Designing a minibinder against a DUF4426 domain

A surface that mixes exposed hydrophobic side chains with charges of both signs poses a chemical problem: a binder must cover the greasy patches while giving nearby polar groups suitable partners in place of water. The strands and loops of the DUF4426 domain-containing protein from Parashewanella curva form such a surface.

Target sequence: MAQNNNDPLTRRDVGMEFLDVTDKAELALDTRSRNNGMQDDTWIVKNTSNYFIDNHLLAIIKGLPADVELANASGKTQEGEFPYLRVYLEGGVIKPAATMKMQLKFIDKRKQDNSQPFSYEITLKSGHGKP

Starting binder, 94 residues: RRIRVYRGPPPSPDDPPGMYKAPAAAVEDAADEEVEDEELVAAAERVIRDHPELVEEAREDGRPIDKELGGEIYRARISYDPDTDTVTVRLELA

Structure prediction before any mutation:
Amino acid sequence: MAQNNNDPLTRRDVGMEFLDVTDKAELALDTRSRNNGMQDDTWIVKNTSNYFIDNHLLAIIKGLPADVELANASGKTQEGEFPYLRVYLEGGVIKPAATMKMQLKFIDKRKQDNSQPFSYEITLKSGHGKP
Amino acid sequence: RRIRVYRGPPPSPDDPPGMYKAPAAAVEDAADEEVEDEELVAAAERVIRDHPELVEEAREDGRPIDKELGGEIYRARISYDPDTDTVTVRLELA
Repeated sequence: MAQNNNDPLTRRDVGMEFLDVTDKAELALDTRSRNNGMQDDTWIVKNTSNYFIDNHLLAIIKGLPADVELANASGKTQEGEFPYLRVYLEGGVIKPAATMKMQLKFIDKRKQDNSQPFSYEITLKSGHGKP
Repeated sequence: RRIRVYRGPPPSPDDPPGMYKAPAAAVEDAADEEVEDEELVAAAERVIRDHPELVEEAREDGRPIDKELGGEIYRARISYDPDTDTVTVRLELA
């Protein structure tokens, strides 16, 4: 049976605020691999709350050295220009006590040969809209 | 491109933005399951195919939409995973 392609869609302005959910999750570095200035970090994110965390989850990366870039960033925040990644969730949510993996891919362009790792901070926000 | 369709528990007005409370029944049984109704799945897939802009909009701000599917009005939350080229449509009765 053919559908009517002219049926209207209504875009809802619901949940357009971001909530910092960093304290509702546990982050653990699972693996790190580094090769020729490329670094791949896989993090395990566990929902430690009794709420579903929505699939519009953002990982905002702060404290990167100036010559280190998040290669798989979805964009940069409006204030502070922090790189962020939209964290996509199978099924659309992280259920209570469930885990998921997220991958951060970095390009390290620092000029000095520096075997020391760089550090960064991860903030998690859930909600709708542009950060 | 893969399209997966889920039915989730409805959010309540008391839920924090971007989170919603797991109801007691959902904790005991998985209320958050992939939809098995083949006609509903096909209808949702058709909306995504007929409105490809929804995927790009979901990447930008994730705004829910309302759409009549099979005689019921659903609120659809759409997300896209570029690593697997998978669109997820989460349906709640509006």

All structures and effects on binding here are computed, not measured, and reflect a model's judgment of the interface. Each variant is made from the running best and compared with it. Mutations are always in the binder.

What follows from Tyr6Phe + Ala31Glu, when Tyr6 in the first strand rests on target Gly91 and helical Ala31 has no steady contact? The modelled interaction gets stronger, and both mutations are kept. Phe6 still covers Gly91, Glu31 finds no steady partner, and binder Ala22 gains a backbone hydrogen bond with target Asn50. The hydroxyl appears dispensable, though neither mutation can be credited alone.

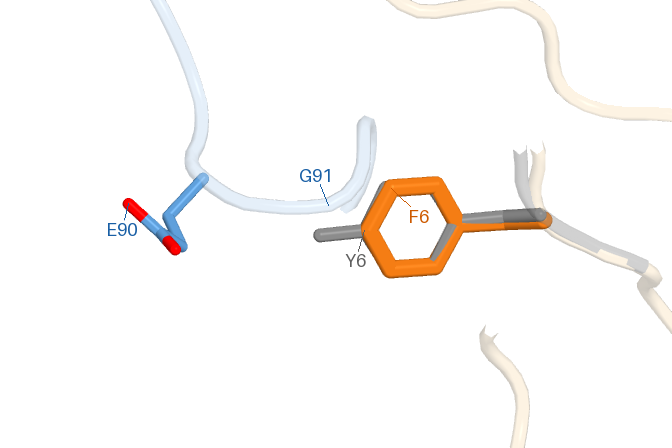
Tyr6Phe beside target Glu90 and Gly91, with the old side chain gray, the new one orange and target residues blue. Throughout, dashed lines are the polar contacts of just the one model drawn; a bond that most other predictions lack is treated as absent in the text.

Loop residue Lys21 lies against target Tyr51, and strand residue Ile65 against target Leu9 and Arg11; how does Lys21Tyr + Ile65Pro fare? It scores far below the running best, and the model cannot place the binder reliably. Proline lacks a backbone NH and may distort the strand, but Tyr21 could also contribute.

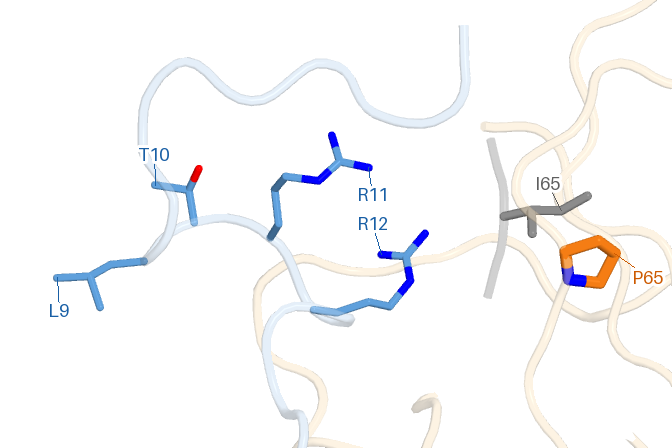
Ile65Pro with target Leu9, Thr10, Arg11 and Arg12.

What does Pro11Arg do at a loop position with no lasting target contact? Predicted affinity rises, and the mutation is carried forward. The binder's new Arg11 forms a salt bridge with target Asp54. A long, positive side chain probably helps by reaching a carboxylate that proline could not.

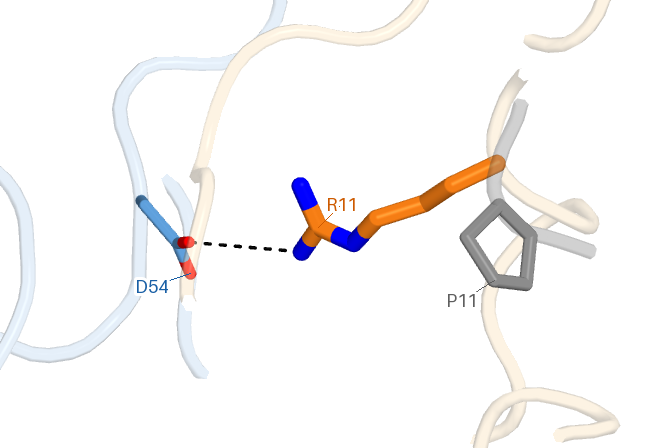
Pro11Arg with target Asp54.

How does Met19Ile + Tyr20Ile compare, given that these loop residues respectively graze target Asp54 and pack against target Phe52? The modelled interaction gets weaker. Ile19 meets target Leu19, Lys24 and Tyr51, while Ile20 keeps the Phe52 packing and adds a backbone hydrogen bond to it. These gains do not explain the decline, although binder Lys67 does lose its salt bridge with target Asp7.

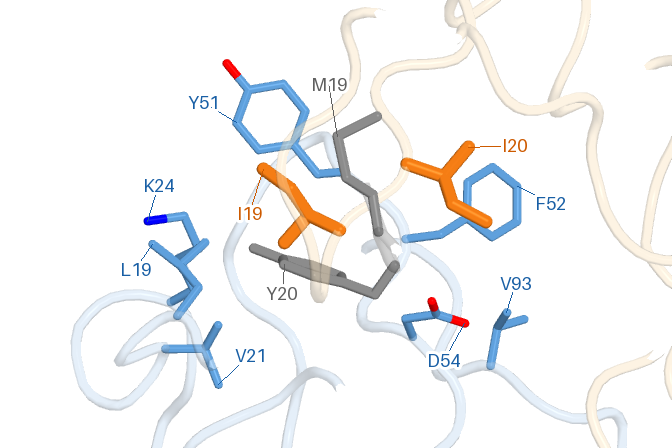
Met19Ile + Tyr20Ile near target Leu19, Lys24, Tyr51 and Phe52, with the old binder laid onto the new pose.

Glu60, in the third helix, hydrogen-bonds through its backbone to target Arg86; what is the effect of Glu60Gln? Predicted affinity falls. Gln60 keeps that bond, but binder Arg59 loses its own to Arg86. The negative charge may be useful near target Arg86 and Lys130, even without a direct salt bridge.

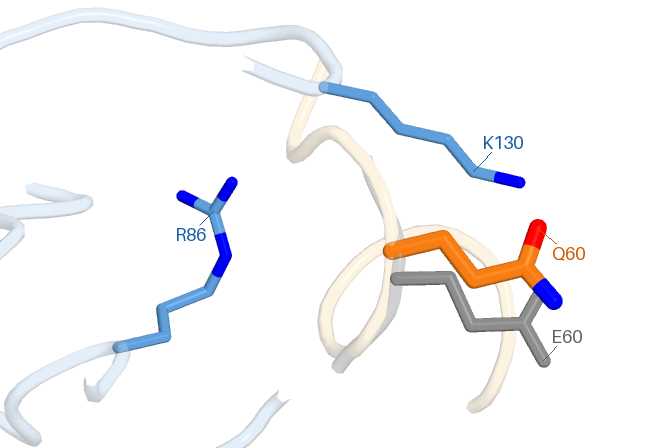
Glu60Gln with target Arg86 and Lys130.

Where does Tyr20Ile + Arg59Ile + Tyr80His land, when Tyr20 packs on target Phe52, the Arg59 backbone bonds to target Arg86, and Tyr80 brushes target Tyr88? It scores above the running best and replaces it. Ile20 packs on Phe52 and pairs with its backbone, Ile59 only skims target His56 and Arg86, and His80 remains marginal. Branched isoleucine may favor the extended shape needed for backbone pairing, but its share of the gain is unknown.

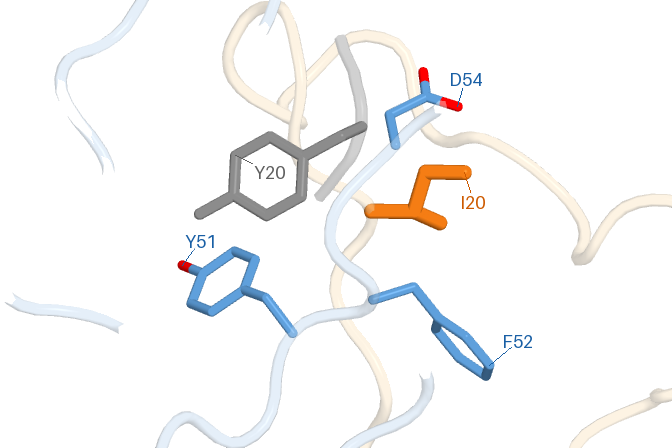
Tyr20Ile near target Tyr51, Phe52 and Asp54, with the old binder laid onto the new pose.

What about Ile20Met + Asp32Asn + Glu57Lys, where Ile20 holds target Phe52, Asp32 grazes target Lys95, and helical Glu57 forms a salt bridge with target Arg11? The modelled interaction weakens. Met20 retains the Phe52 contacts and Asn32 reaches target Gly91 and Val93, but Lys57 hardly meets Arg11. Turning an attraction into a like-charge pairing is a plausible cause.

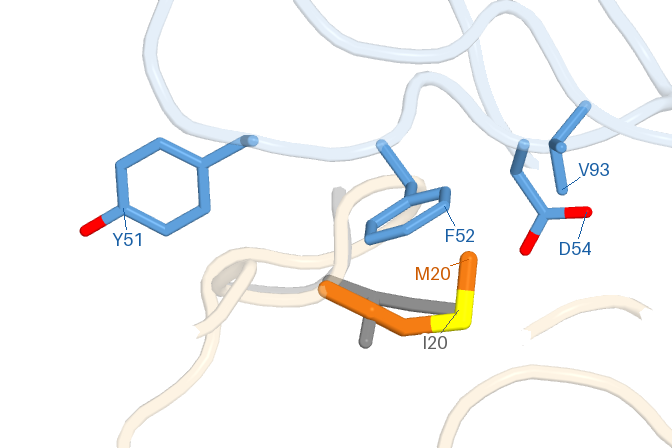
Ile20Met with target Tyr51, Phe52, Asp54 and Val93.

Glu31 sits at the fringe of target Lys95, and helical Leu54 packs against target Leu9 and Arg11; what comes of Glu31Asp + Leu54Ile? Predicted affinity is essentially unchanged, so the running best stands. Both replacements keep their predecessors' contacts, probably because charge, hydrophobicity and approximate size are preserved.

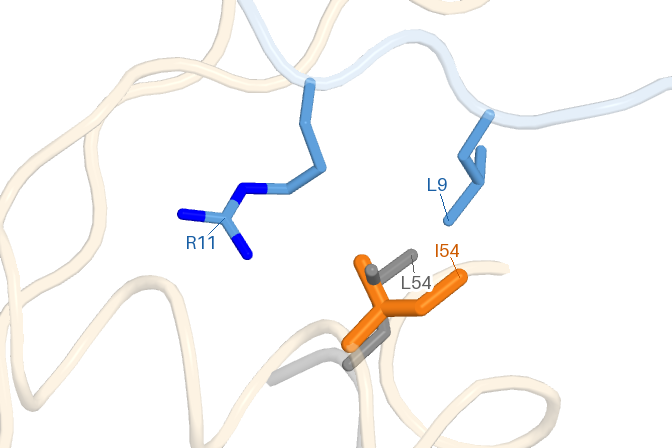
Leu54Ile with target Leu9 and Arg11.

How does Arg11Tyr + Asp81Ile + Thr86Tyr perform, given that binder Arg11 pairs with target Asp54, while strand residues Asp81 and Thr86 respectively pack on and brush target Tyr88? It scores far below the running best, with no dependable binding arrangement. Tyrosine cannot make the salt bridge, and added bulk near Tyr88 may compound that loss.

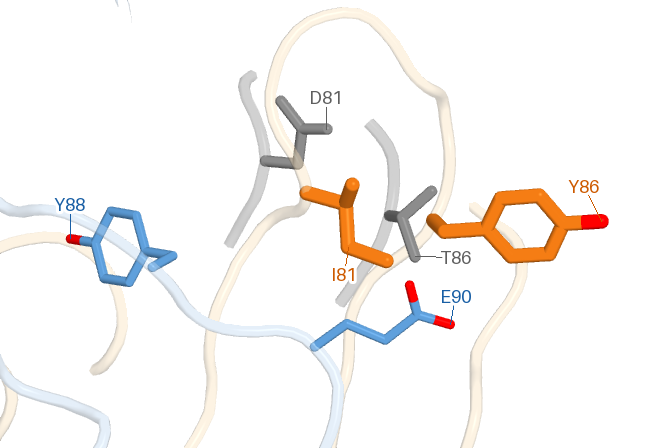
Asp81Ile + Thr86Tyr with target Tyr88 and Glu90.

Met19 now lies among target Leu19, Val21, Lys24, Tyr51 and Ile53; what does Met19Ile do alone? Predicted affinity rises, and Ile19 is adopted. It touches only Leu19, Lys24 and Tyr51, so a compact, less flexible side chain may matter more than reach. The same Ile19 and Ile20 pair scored lower earlier, suggesting that its value depends on the rest of the binder.

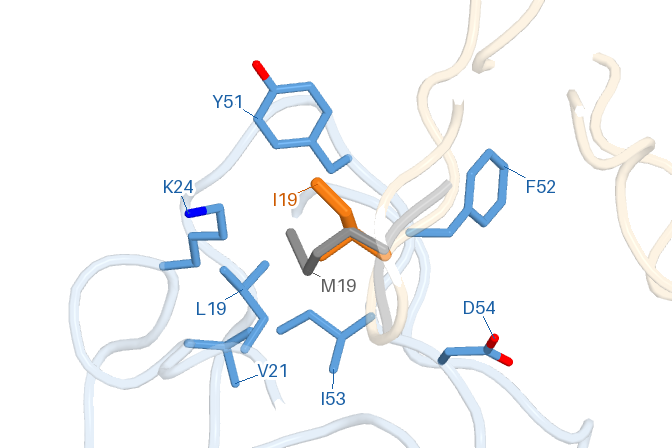
Met19Ile with target Leu19, Val21, Lys24, Tyr51 and Ile53.

What happens with Ile65Pro + Asp81Leu, when Ile65 covers target Leu9 and Arg11 and Asp81 rests on target Tyr88? The variant scores far lower, and no trustworthy pose emerges. Proline at 65 and a hydrophobic residue at 81 have each accompanied such a result before, so either could be responsible.

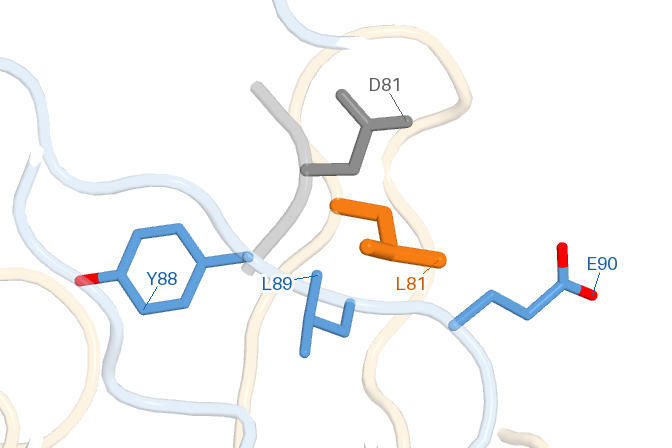
Asp81Leu with target Tyr88, Leu89 and Glu90.

Loop residue Ala22 touches target Phe52; how does Ala22Tyr compare? It scores about level and is not kept. Tyr22 also packs on Phe52, while binder Pro9 loses contact with target Val93. There seems to be room for a ring here, but little to gain from one.

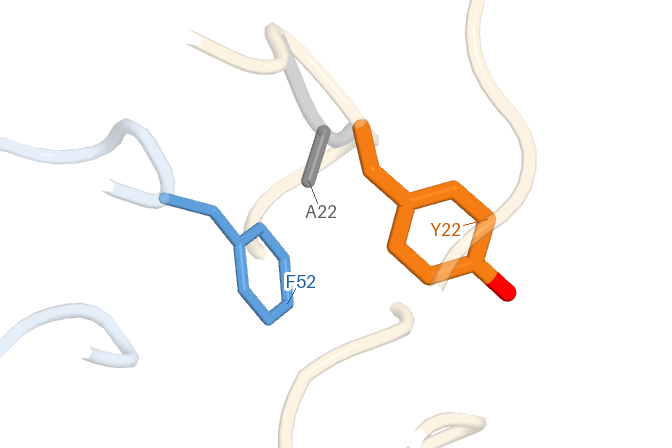
Ala22Tyr with target Phe52.

And what of Leu54Tyr, at the helix position packed against target Leu9 and Arg11? Predicted affinity falls sharply. Tyr54 keeps Leu9 but loses Arg11, and binder Arg63 parts from target Gly15. Since isoleucine was tolerated, the site probably suits a medium aliphatic side chain better than a long ring.

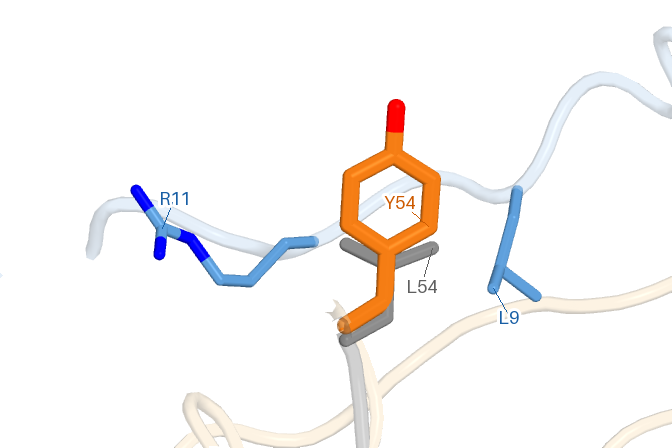
Leu54Tyr with target Leu9 and Arg11.

Ile19 contacts target Leu19, Lys24 and Tyr51, Glu60 skims target His56, Arg86 and Gly129, and Ile65 covers target Leu9 and Arg11; what results from Ile19Tyr + Glu60Ala + Ile65Val? The modelled interaction gets much weaker. Tyr19 adds target Val21, Ile53 and a hydrogen bond to Ser49, and the Ala60 backbone bonds to Arg86, but Val65 no longer reaches Leu9. Lost packing, lost charge or crowding at 19 could outweigh the additions.

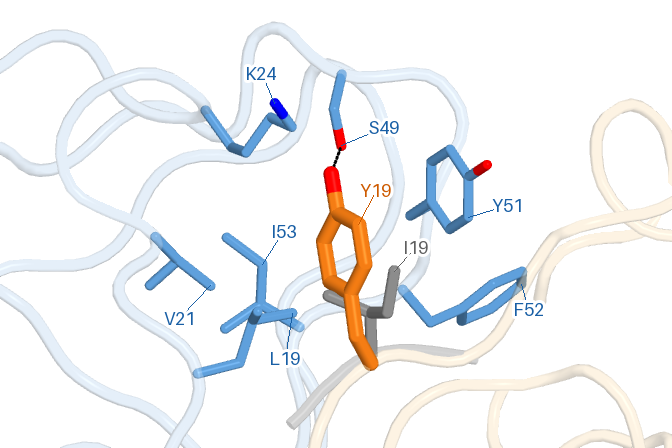
Ile19Tyr with target Leu19, Val21, Lys24, Ser49, Tyr51 and Ile53.

What does Ile19Tyr + Ile20Leu do to the loop, where Ile19 sits on target Leu19, Lys24 and Tyr51 and Ile20 grips target Phe52? Predicted affinity drops steeply. Tyr19 retains only Leu19, and Leu20 packs on Phe52 without the backbone hydrogen bond. The loop apparently sits less well, though the blame cannot be divided.

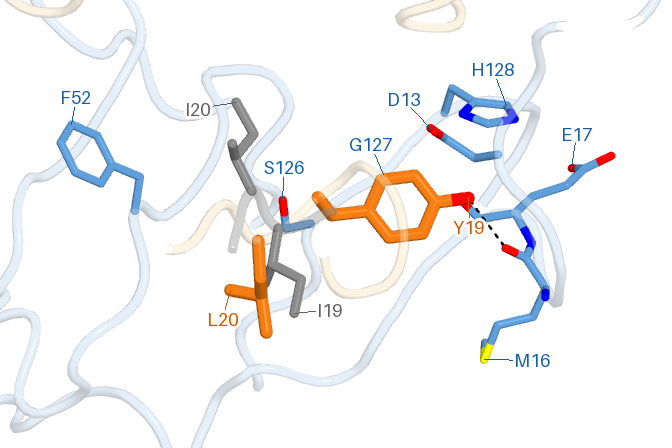
Ile19Tyr + Ile20Leu with target Glu17, Phe52, Ser126 and His128, the old binder laid onto the new pose.

In the binder's loops, Pro17 touches target Glu17 and His128, and Arg63 packs on target Gly15 and bonds to its backbone; how does Pro17Tyr + Arg63Leu fare? It scores far below the running best. Tyr17 adds target Val14, while Leu63 leaves Gly15 for target Arg11, His128 and Gly129. Leucine's side chain cannot hydrogen-bond to Gly15, and removing proline may loosen the other loop.

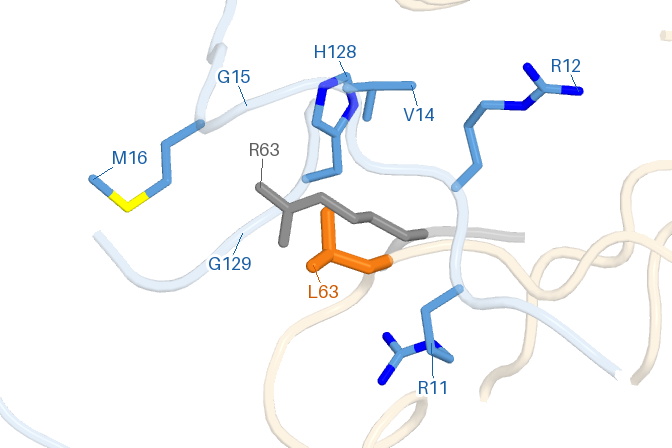
Arg63Leu with target Arg11, Gly15, His128 and Gly129.

What follows from Val27Lys + Arg63Gln + Thr88Gln, when helical Val27 touches target Pro96, Arg63 bonds to target Gly15, and strand residue Thr88 bonds to target Tyr88 and the Glu90 backbone? The modelled interaction gets stronger, giving a new running best. Lys27 has no steady contact, while Gln63 keeps the Gly15 bond and packs on target His128. Gln88 retains Tyr88 and bonds to the backbones of target Leu89 and Gly91, and binder Glu60 gains a salt bridge with target Lys130. Neutral amides plausibly suit these exposed backbone groups, though no mutation is isolated.

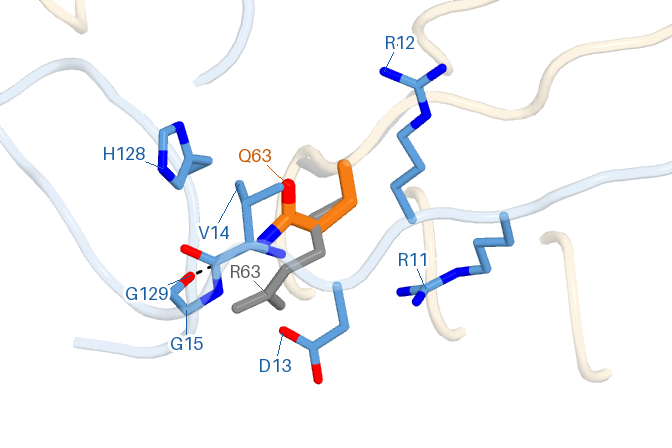
Arg63Gln with target Arg11, Gly15 and His128.

Helical Asp29 forms a salt bridge with target Lys95, and loop residue Gly62 grazes target His56 and His128; what is the effect of Asp29Asn + Gly62Tyr? Predicted affinity falls. Tyr62 bonds to target Asp54 and packs on Asn55 and His56, but Asn29 lets go of Lys95, as does binder Asp32. The lost charge pairing may cost more than the ring supplies.

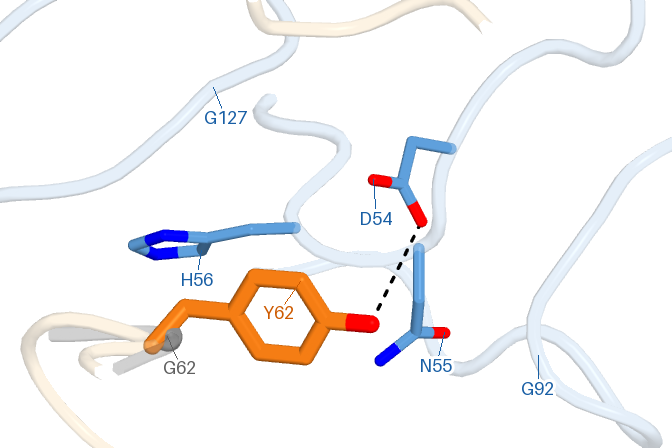
Gly62Tyr with target Asp54, Asn55 and His56.

How does Asp61Glu + Ser79Glu + Gln88Ile turn out, when helical Asp61 engages target Arg11, Gly129 and Lys130, Ser79 brushes target Asn55 and Tyr88, and Gln88 bonds to target Tyr88, Leu89 and Gly91? It scores far lower, and the model finds no convincing placement. Isoleucine cannot reproduce glutamine's side-chain hydrogen bonds, and either longer glutamate may fit poorly.

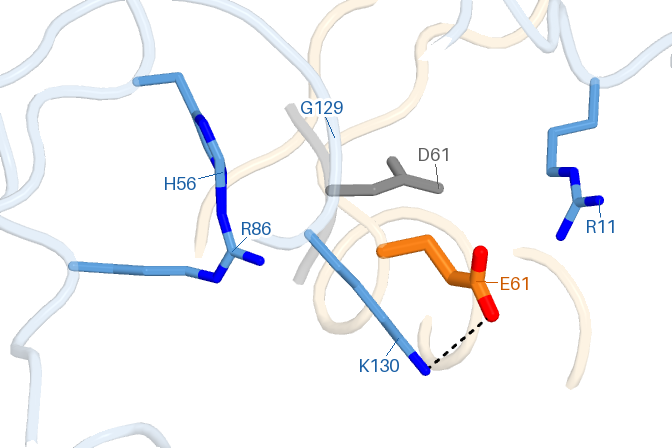
Asp61Glu with target Arg11, Gly129 and Lys130.

The best design overall carries Tyr6Phe + Pro11Arg + Met19Ile + Tyr20Ile + Val27Lys + Ala31Glu + Arg59Ile + Arg63Gln + Tyr80His + Thr88Gln. It scores far above the start, with a confidently predicted interface.

Final sequence: RRIRVFRGPPRSPDDPPGIIKAPAAAKEDAEDEEVEDEELVAAAERVIRDHPELVEEAIEDGQPIDKELGGEIYRARISHDPDTDTVQVRLELA

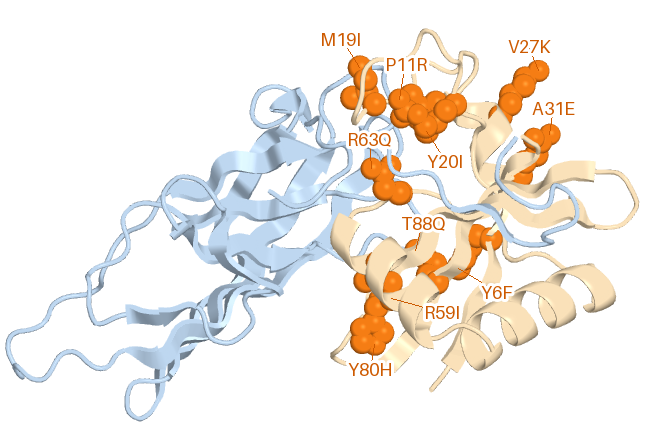
The final complex, with the target pale blue, the binder pale orange and side chains that differ from the start as orange spheres.

The predictions favor compact hydrophobic side chains on this target's greasy patches: isoleucines at binder 19 and 20 against target Leu19, Tyr51 and Phe52, with backbone pairing to Phe52, and leucine or isoleucine at binder 54 plus Ile65 against target Leu9. Around these, they favor complementary charges: binder Arg11 for target Asp54, and acids at binder 29, 32, 60 and 61 for target Lys95, Lys130 and Arg11. Glutamines at binder 63 and 88 appear to suit the target backbone at Gly15, Leu89 and Gly91.

The clearest things to avoid are tyrosine at binder 54 and neutralizing binder Glu60. Tyrosine at 19, lysine at 57, proline at 65 and hydrophobic residues at 63, 81 or 88 are also suspect, though each was tried only alongside other mutations. Extra contacts alone do not reliably raise predicted affinity.